# Side-chain swaps in a minibinder for human NATD1

The target is human protein NATD1: MAHSAAAVPLGALEQGCPIRVEHDRRRRQFTVRLNGCHDRAVLLYEYVGKRIVDLQHTEVPDAYRGRGIAKHLAKAALDFVVEEDLKAHLTCWYIQKYVKENPLPQYLERLQP

The starting design is an 86-residue minibinder: GSKEDEKAIREIADIFVEKYKEKVKNEENPELEIYKILEKDKNFKKAIRKLAKKMGIKGSEEEAFREVLRQVLMVIFDLLDEFLKQ

Here is the predicted structure of the unmutated complex.
Amino acid sequence: MAHSAAAVPLGALEQGCPIRVEHDRRRRQFTVRLNGCHDRAVLLYEYVGKRIVDLQHTEVPDAYRGRGIAKHLAKAALDFVVEEDLKAHLTCWYIQKYVKENPLPQYLERLQP
Amino acid sequence: GSKEDEKAIREIADIFVEKYKEKVKNEENPELEIYKILEKDKNFKKAIRKLAKKMGIKGSEEEAFREVLRQVLMVIFDLLDEFLKQ
């Protein structure tokens, strides 16, 4: 039997494969592993108060743009803020855009200018 | 960390809280405001990087910087909160 054309390395994205966001609380980042863990997309945050986080930076490698990865990272980060009853300052322009496009009350009430 | 590392973290935090506490005390969110100031303070960032190298934290230089920054910021916020309660 020849190799299946559908075989996909661990962590690679393919059509129909769900995007999996991992949250490393110690490193204060959200990640999506890509291309068998050789590449990754990340969203970085820092605590800028005991119950305040700054959502600082979202980076998706160019080859993986346009697949909704940044949207999944932003959603995961904002859901974390809601779940942990935190407040959020938004340095990252992509996350500011995401909230503008998805103005859920539970997100909006937690934003810090 | 070691007792020497904890002392160094506190020393950095003491210096920069003392430097900026009066400037931020009347802000709506003093913790966020002092963080914004410290992000732009070159001496603060140099102190963090120097301590990160000394502590030998595993990982890249940037990962070590972020970990020491986290530890120093938590002490800064504790000290600032104590100041604001007075």

The site consists of target strands and their adjoining loops, centred on target residues Y45 to K50. From binder helix 2, L32 and Y35 rest against target V48. From helix 4, F77 covers target V48 and G49, R66 hydrogen-bonds to the target backbone, and acidic side chains pair with target R27, R28 and K50.

Every structure and outcome here is computed, and none comes from measurement. Each mutant is built from, and compared with, the working design, meaning the best so far. Residues belong to the binder unless marked as the target's.

## 1. N29D

Does N29D affect how the binder binds the target? It seems to: predicted binding weakens. N29, in a loop, hydrogen-bonds to target Q112, whereas the mutant has no reliable placement. Aspartate adds a charge and cannot donate a hydrogen bond, so the neutral amide may suit this spot better. The starting design stays.

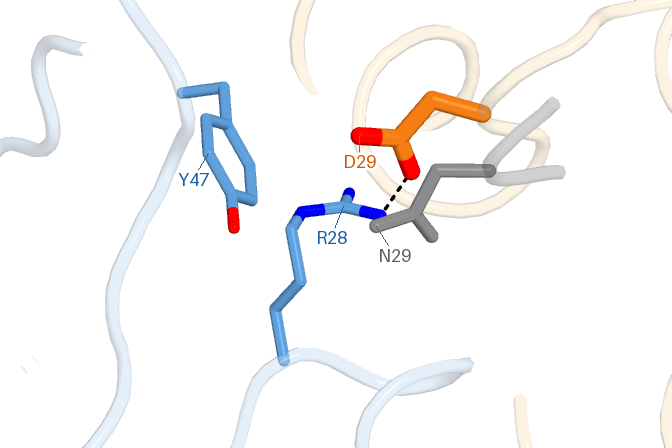
N29D near target R28 and Y47, with the old binder overlaid on the new pose; close-ups show old side chains gray, new ones orange and target residues blue. Each close-up shows one of several predicted models, with close polar atoms joined by dashes; a bond that most other predictions lack is treated as absent in the text.

## 2. F77Q

Is F77Q tolerated without loss of affinity? No, affinity is predicted to fall. The F77 ring lies on target V48 and G49, and with glutamine the binding arrangement becomes uncertain. A flexible polar amide probably covers that patch poorly. F77 stays.

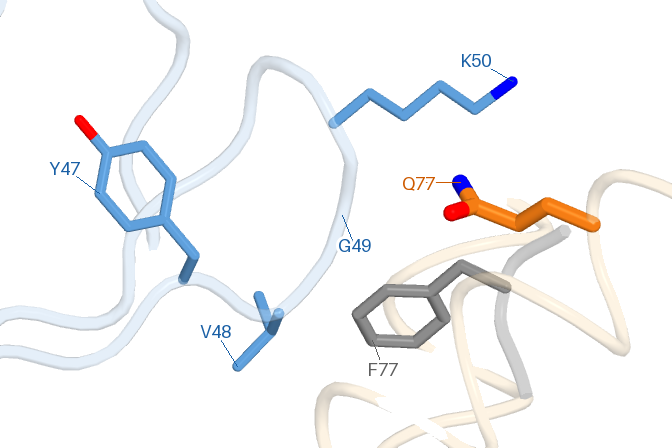
F77Q beside target Y47, V48, G49 and K50.

## 3. E31Y+E67W+F77Y

Does binding get worse or better with E31Y+E67W+F77Y? Better, by prediction, and this becomes the working design.

Y77 extends the ring's contact across target Y47 to K50 and hydrogen-bonds to the backbone of target Y47. Y31 still meets target G49 but gives up glutamate's bond to the target K50 backbone. W67 trades a salt bridge with target R28 for contact with target R26. Elsewhere, Y35 and L73 gain contact with target E46, and R70 with target Y47, while bonds to target Q112 and P113 disappear. This mutant alone cannot tell us which swap helps.

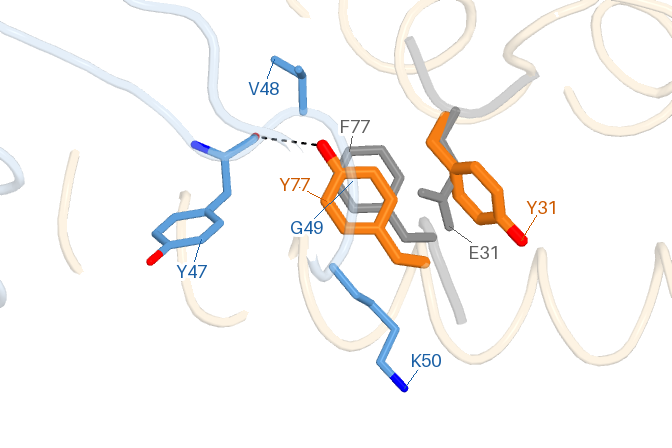
F77Y and E31Y with target Y47, V48, G49 and K50.

## 4. Y77Q

Does Y77Q strengthen the binder's hold? No, modelled binding gets much weaker. The swap removes the ring that spans target Y47 to K50, and no dependable complex emerges. Glutamine can form hydrogen bonds too, so that ability alone is apparently not enough. Y77 stays.

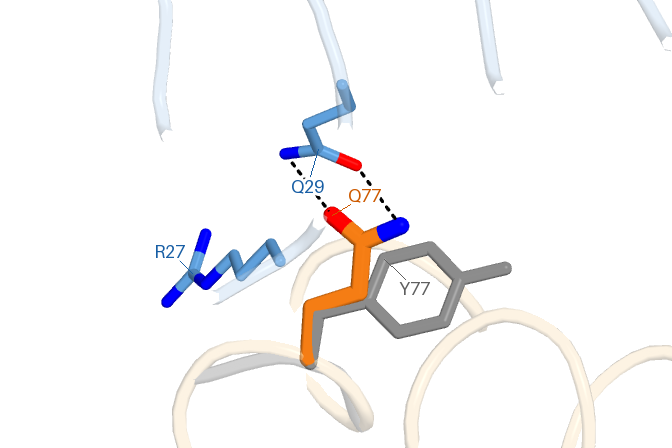
Y77Q near target R27 and Q29, with the old binder overlaid on the new pose.

## 5. D78E

How is D78E expected to bind relative to the working design? Likely about as well. D78 forms a salt bridge with target K50, which the longer glutamate only grazes, while N29 regains its bond to target Q112. This salt bridge may therefore contribute little. The swap is not kept.

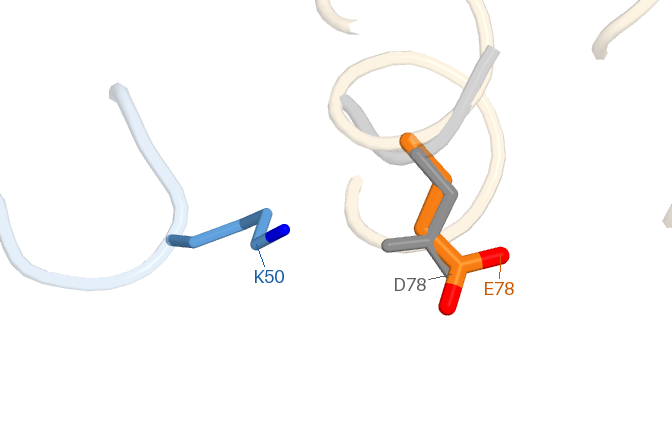
D78E beside target K50.

## 6. Y77F

Does Y77F affect binding? It seems to: predicted binding weakens sharply. Phenylalanine lacks only the hydroxyl, yet the mutant cannot be placed with confidence. In this working design, the hydrogen bond to the target Y47 backbone probably helps seat the ring. Y77 stays.

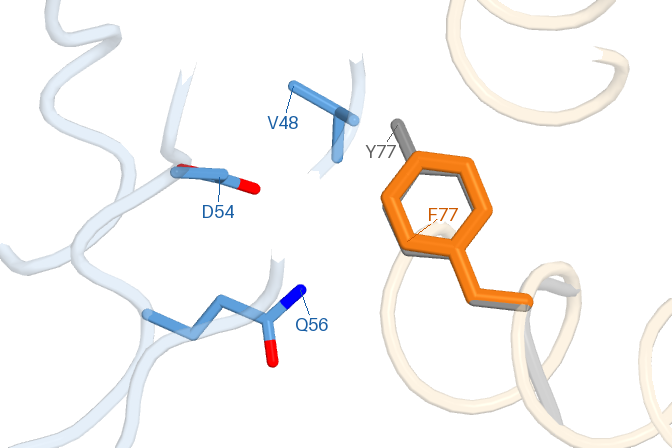
Y77F near target V48, D54 and Q56, with the old binder overlaid on the new pose.

## 7. L32T+M74I+Y77F

Is L32T+M74I+Y77F tolerated? No, much of the predicted affinity is lost. In the working design, L32 touches target V48 and H89 and shares a backbone hydrogen bond with that valine, while M74 lies against target Y47. The mutant has no well-defined fit. Threonine and isoleucine branch close to the backbone and tend to suit helices less well, but Y77F alone already causes a large drop, so their effect is unknown. None is kept.

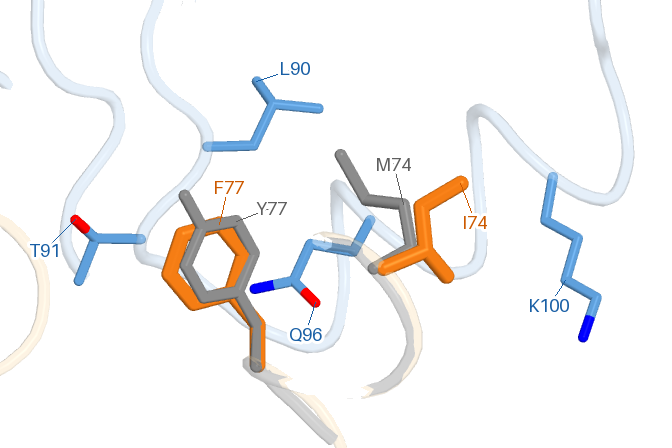
Y77F and M74I near target L90, T91, Q96 and K100, with the old binder overlaid on the new pose.

## 8. K36H

Is binding worse or better with K36H? Worse, according to the prediction. K36 only brushes target H89, and the histidine mutant's position on the target is uncertain. So slight a contact does not explain the loss. K36 stays.

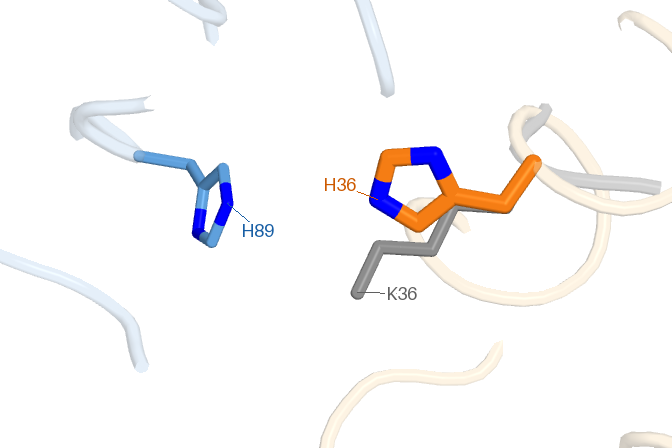
K36H beside target H89.

## 9. Y31E+W67E

Does Y31E+W67E strengthen the hold on the target? No, computed binding stays roughly where it was. E31 recovers its bond to the target K50 backbone, and N29 its bond to target Q112. E67 hardly reaches target R26, and L32, R70 and L73 each lose some packing.

The working design is unchanged, but the comparison is useful. This mutant differs from the start only by F77Y, which points to that swap as the source of mutant 3's gain.

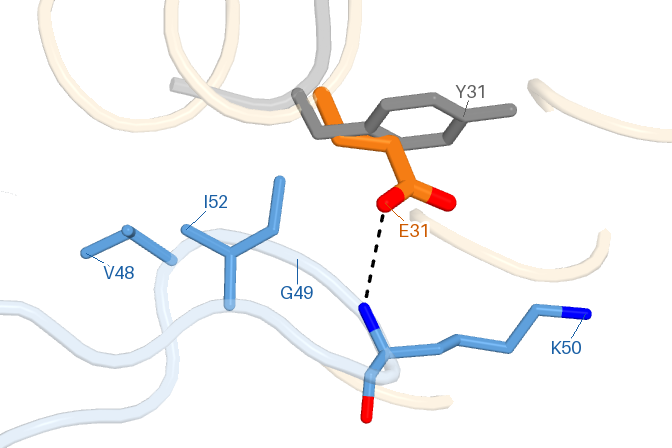
Y31E with target V48, G49, K50 and I52.

## 10. Y31E+R70H

What binding outcome is expected for Y31E+R70H? Likely a large improvement, and this becomes the working design.

E31 again bonds to the target K50 backbone. R70 lies against target R28 and Y47, bringing two positive charges close together. H70 keeps both contacts with a smaller, mostly neutral side chain, so relief of repulsion is a plausible reason, although the two swaps are not separated here. The gain comes despite losing the E63 salt bridge to target R27, the L32 contact with target H89 and the Y35 contact with target E46.

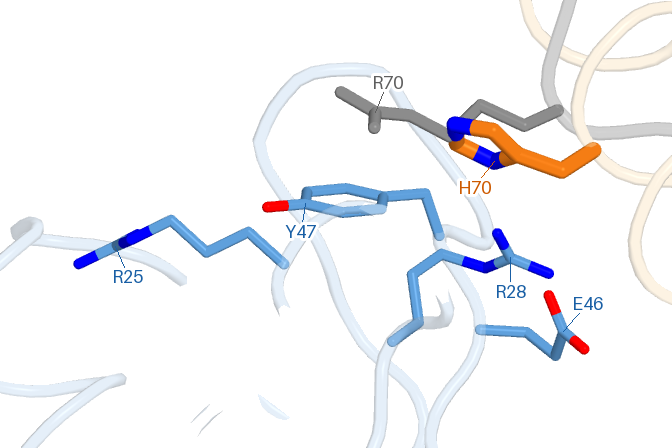
R70H among target R25, R28, E46 and Y47.

## 11. N29I+L32F

Does N29I+L32F change how the binder binds? It seems to: modelled binding weakens greatly. N29 only skims target I52 and Q112, while L32 sits on target V48. The mutant finds no convincing pose. Phenylalanine may be the wrong shape beside that valine, or isoleucine may disturb the binder's loop. Neither is kept.

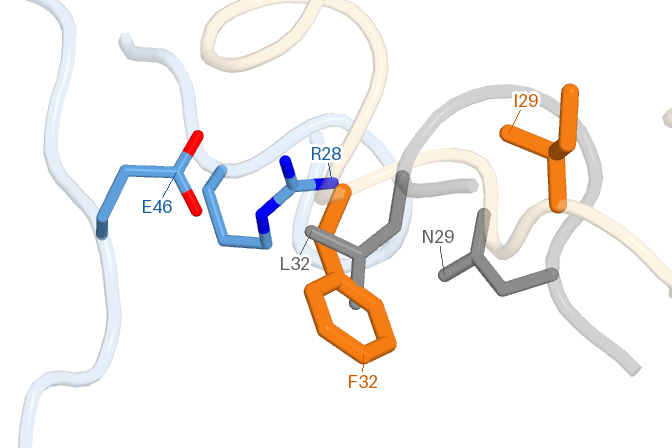
L32F and N29I near target R28 and E46, with the old binder overlaid on the new pose.

## 12. W67E

Is W67E tolerated without loss of affinity? Yes, predicted affinity is about unchanged. W67 makes only glancing contact with target R26 and R28, and E67 with target R28, which suggests a peripheral position. N29, L32 and M74 pick up contacts with target Q112, H89 and K50, respectively, without a clear benefit. W67 stays.

This mutant differs from mutant 9 only by R70H, so the histidine appears to account for mutant 10's gain.

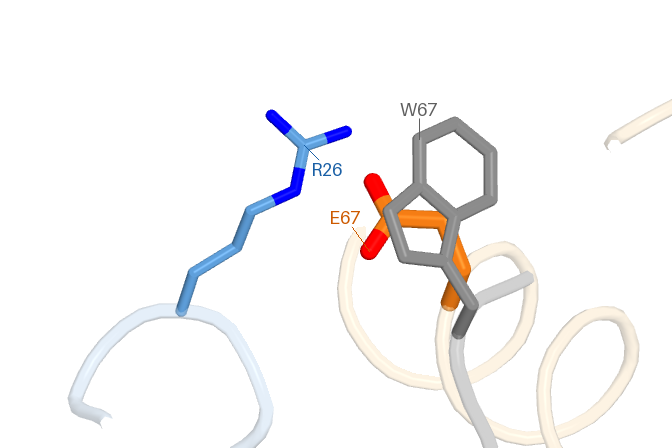
W67E beside target R26.

## 13. E28K

Does binding get worse or better with E28K? Slightly better, by prediction, and the swap joins the working design. Neither glutamate nor lysine at this loop position touches the target consistently, so contacts do not explain the small gain.

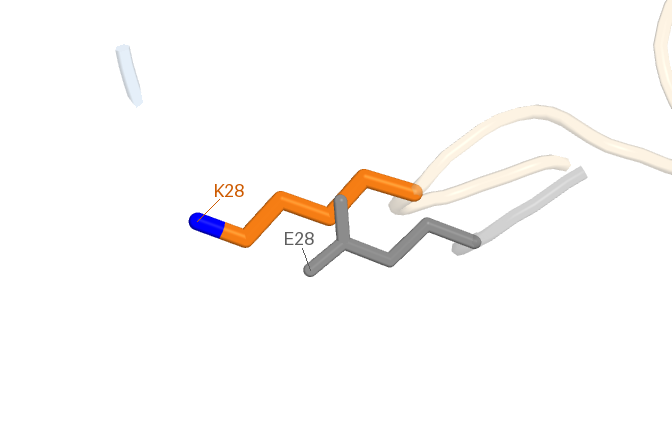
E28K, with no target residue close enough to draw.

## 14. Y77T

Does Y77T strengthen the binder's hold? Yes, predicted binding strengthens slightly, and T77 is carried forward.

Threonine touches only target G49, giving up tyrosine's broad contact and backbone bond. Meanwhile, Y35 gains packing and a hydrogen bond with target D54, and H70 bonds to target E46 while leaving target Y47. E31 loses its bond to target K50, and R66 its salt bridge to target E46. The small side chain may let the helices settle differently, with new bonds offsetting the losses. Tyrosine is thus replaceable here, though glutamine and phenylalanine are tested only alongside R70, which limits comparison.

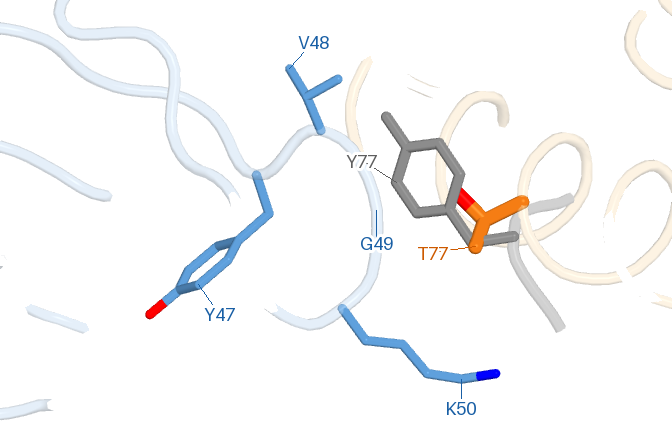
Y77T beside target Y47, V48, G49 and K50.

## 15. S60D+H70R+M74P

How is S60D+H70R+M74P expected to bind relative to the working design? Likely far worse. S60 has no lasting target contact, H70 meets target R28 and E46, and M74 rests on target Y47. The mutant's placement is unresolved. Arginine may restore the repulsion with target R28, and proline may distort helix 4, but their shares cannot be separated. None is kept.

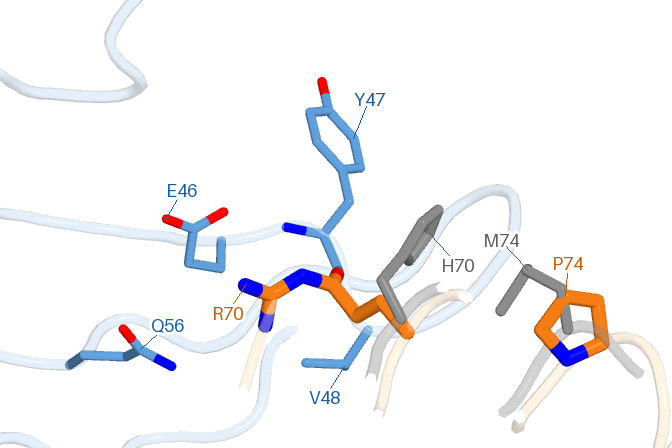
H70R and M74P near target E46, Y47, V48 and Q56, with the old binder overlaid on the new pose.

## 16. Y35R+L73W

Does Y35R+L73W affect binding? It seems to: computed binding drops steeply. Y35 lies against target V48 and hydrogen-bonds to target D54 and Q56, while L73 meets target E46. No trustworthy complex appears for the mutant. Arginine may fail to reproduce the fit of the ring and hydroxyl, and tryptophan may crowd the strand. Both are set aside.

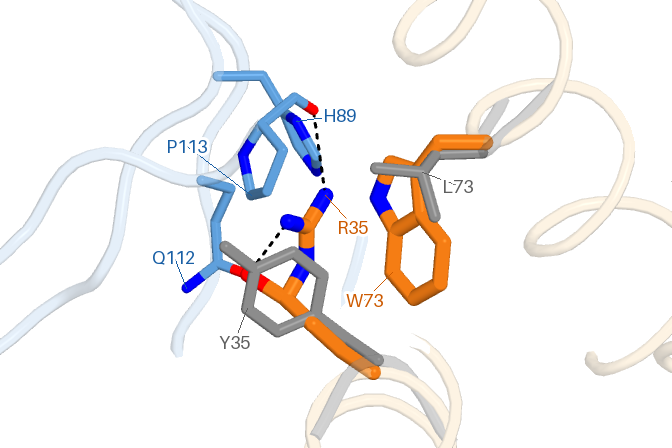
Y35R and L73W near target H89, Q112 and P113, with the old binder overlaid on the new pose.

## 17. I37L+T77Y

Is I37L+T77Y tolerated? Yes, with predicted affinity about the same. Position 37 makes no regular target contact with either side chain. Y77 again spans target Y47 to K50, bonding to the backbone of target Y47 and G49. Polar contacts from E31, L32 and R66 return, while Y35 loses target D54 and K36 loses its bond to target P113. The two contact networks appear nearly equivalent, and the working design stays.

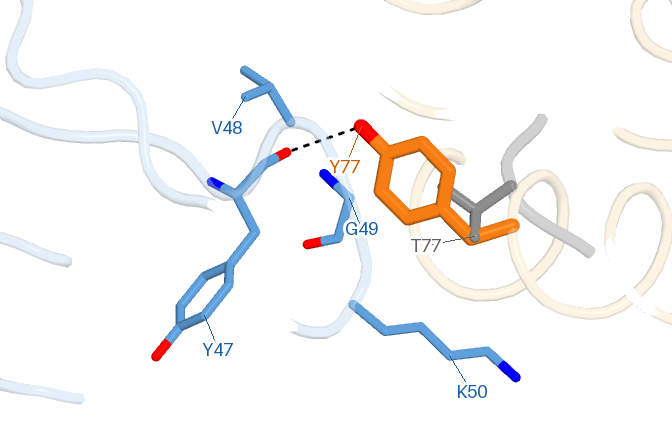
T77Y beside target Y47, V48, G49 and K50.

## 18. E31W+L32N+T77Y

Is binding worse or better with E31W+L32N+T77Y? Much worse, the prediction says. E31 and T77 both touch target G49, and L32 nestles among target V48, H89 and Q112. The mutant has no clear binding pose. Since mutant 17 tolerates T77Y, suspicion falls on the bulk of W31 or the loss of leucine's nonpolar fit. None is kept.

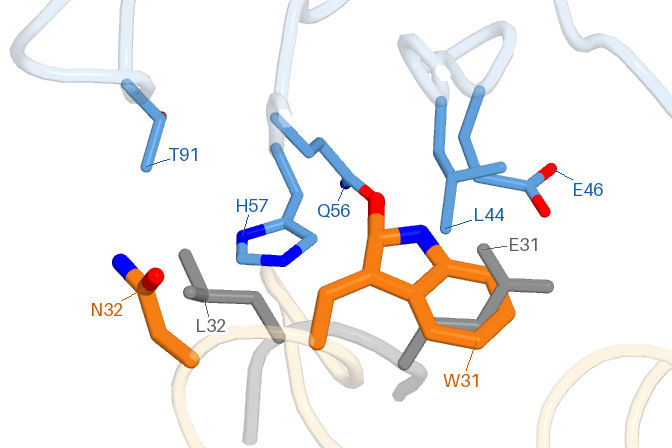
E31W and L32N near target L44, E46, Q56, H57 and T91, with the old binder overlaid on the new pose.

## 19. R66W

Does R66W strengthen the hold on the target? No, modelled binding gets far weaker. R66 hydrogen-bonds to the backbone of target R27, R28 and Y45 and leans on target L44. With tryptophan, the binder cannot be reliably positioned. A rigid indole probably cannot replace arginine's spread of hydrogen-bond donors, which seems to outweigh the nearby like charge of target R28. R66 stays.

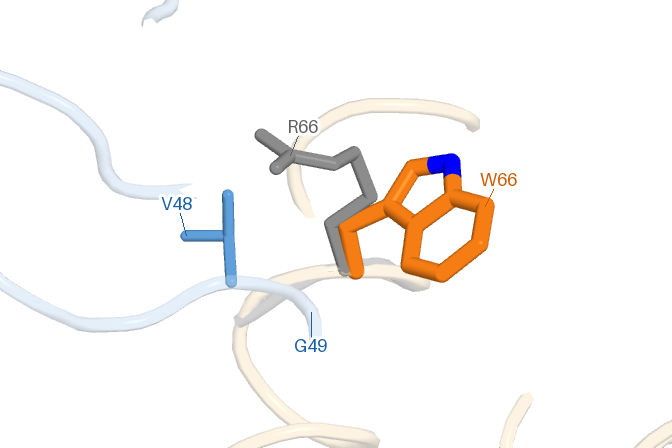
R66W near target V48 and G49, with the old binder overlaid on the new pose.

## What NATD1 wants from a binder

The best design overall is mutant 14: GSKEDEKAIREIADIFVEKYKEKVKNEKNPELEIYKILEKDKNFKKAIRKLAKKMGIKGSEEEAFRWVLHQVLMVITDLLDEFLKQ

It carries E28K+E67W+R70H+F77T relative to the start. It is predicted to bind far better, and its interface is modelled with confidence.

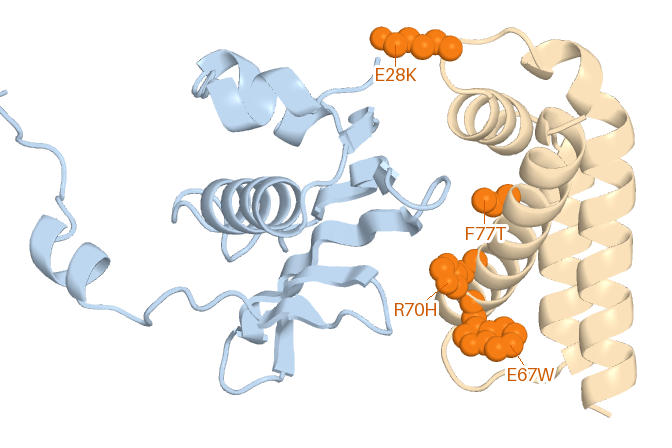
The final complex, with the target pale blue, the binder pale orange and side chains that differ from the start as orange spheres.

On helix 4, the predictions favor arginine at 66 to bond with the target backbone, and a compact, mostly neutral histidine at 70 between target R28 and E46. At 77 they favor either tyrosine, bonded to the target Y47 backbone, or a small threonine against target G49. Nonpolar L73 and M74 cover target E46 and Y47, and D81 pairs with target K50, though none of these is tested alone.

On helix 2, they favor leucine at 32 against target V48, tyrosine at 35 reaching target D54 and Q56, and lysine at 36 near target H89 and P113. The evidence for 32 and 35 comes only from combined swaps. Positions 67 and 78 tolerate the alternatives tried.

The predictions argue against glutamine or phenylalanine at 77, arginine at 70, tryptophan at 66, aspartate at 29 and histidine at 36, and they suggest caution with proline or added bulk in the contact helices. Beside target R28, a positive side chain appears worthwhile when it also bonds to the target backbone, as R66 does.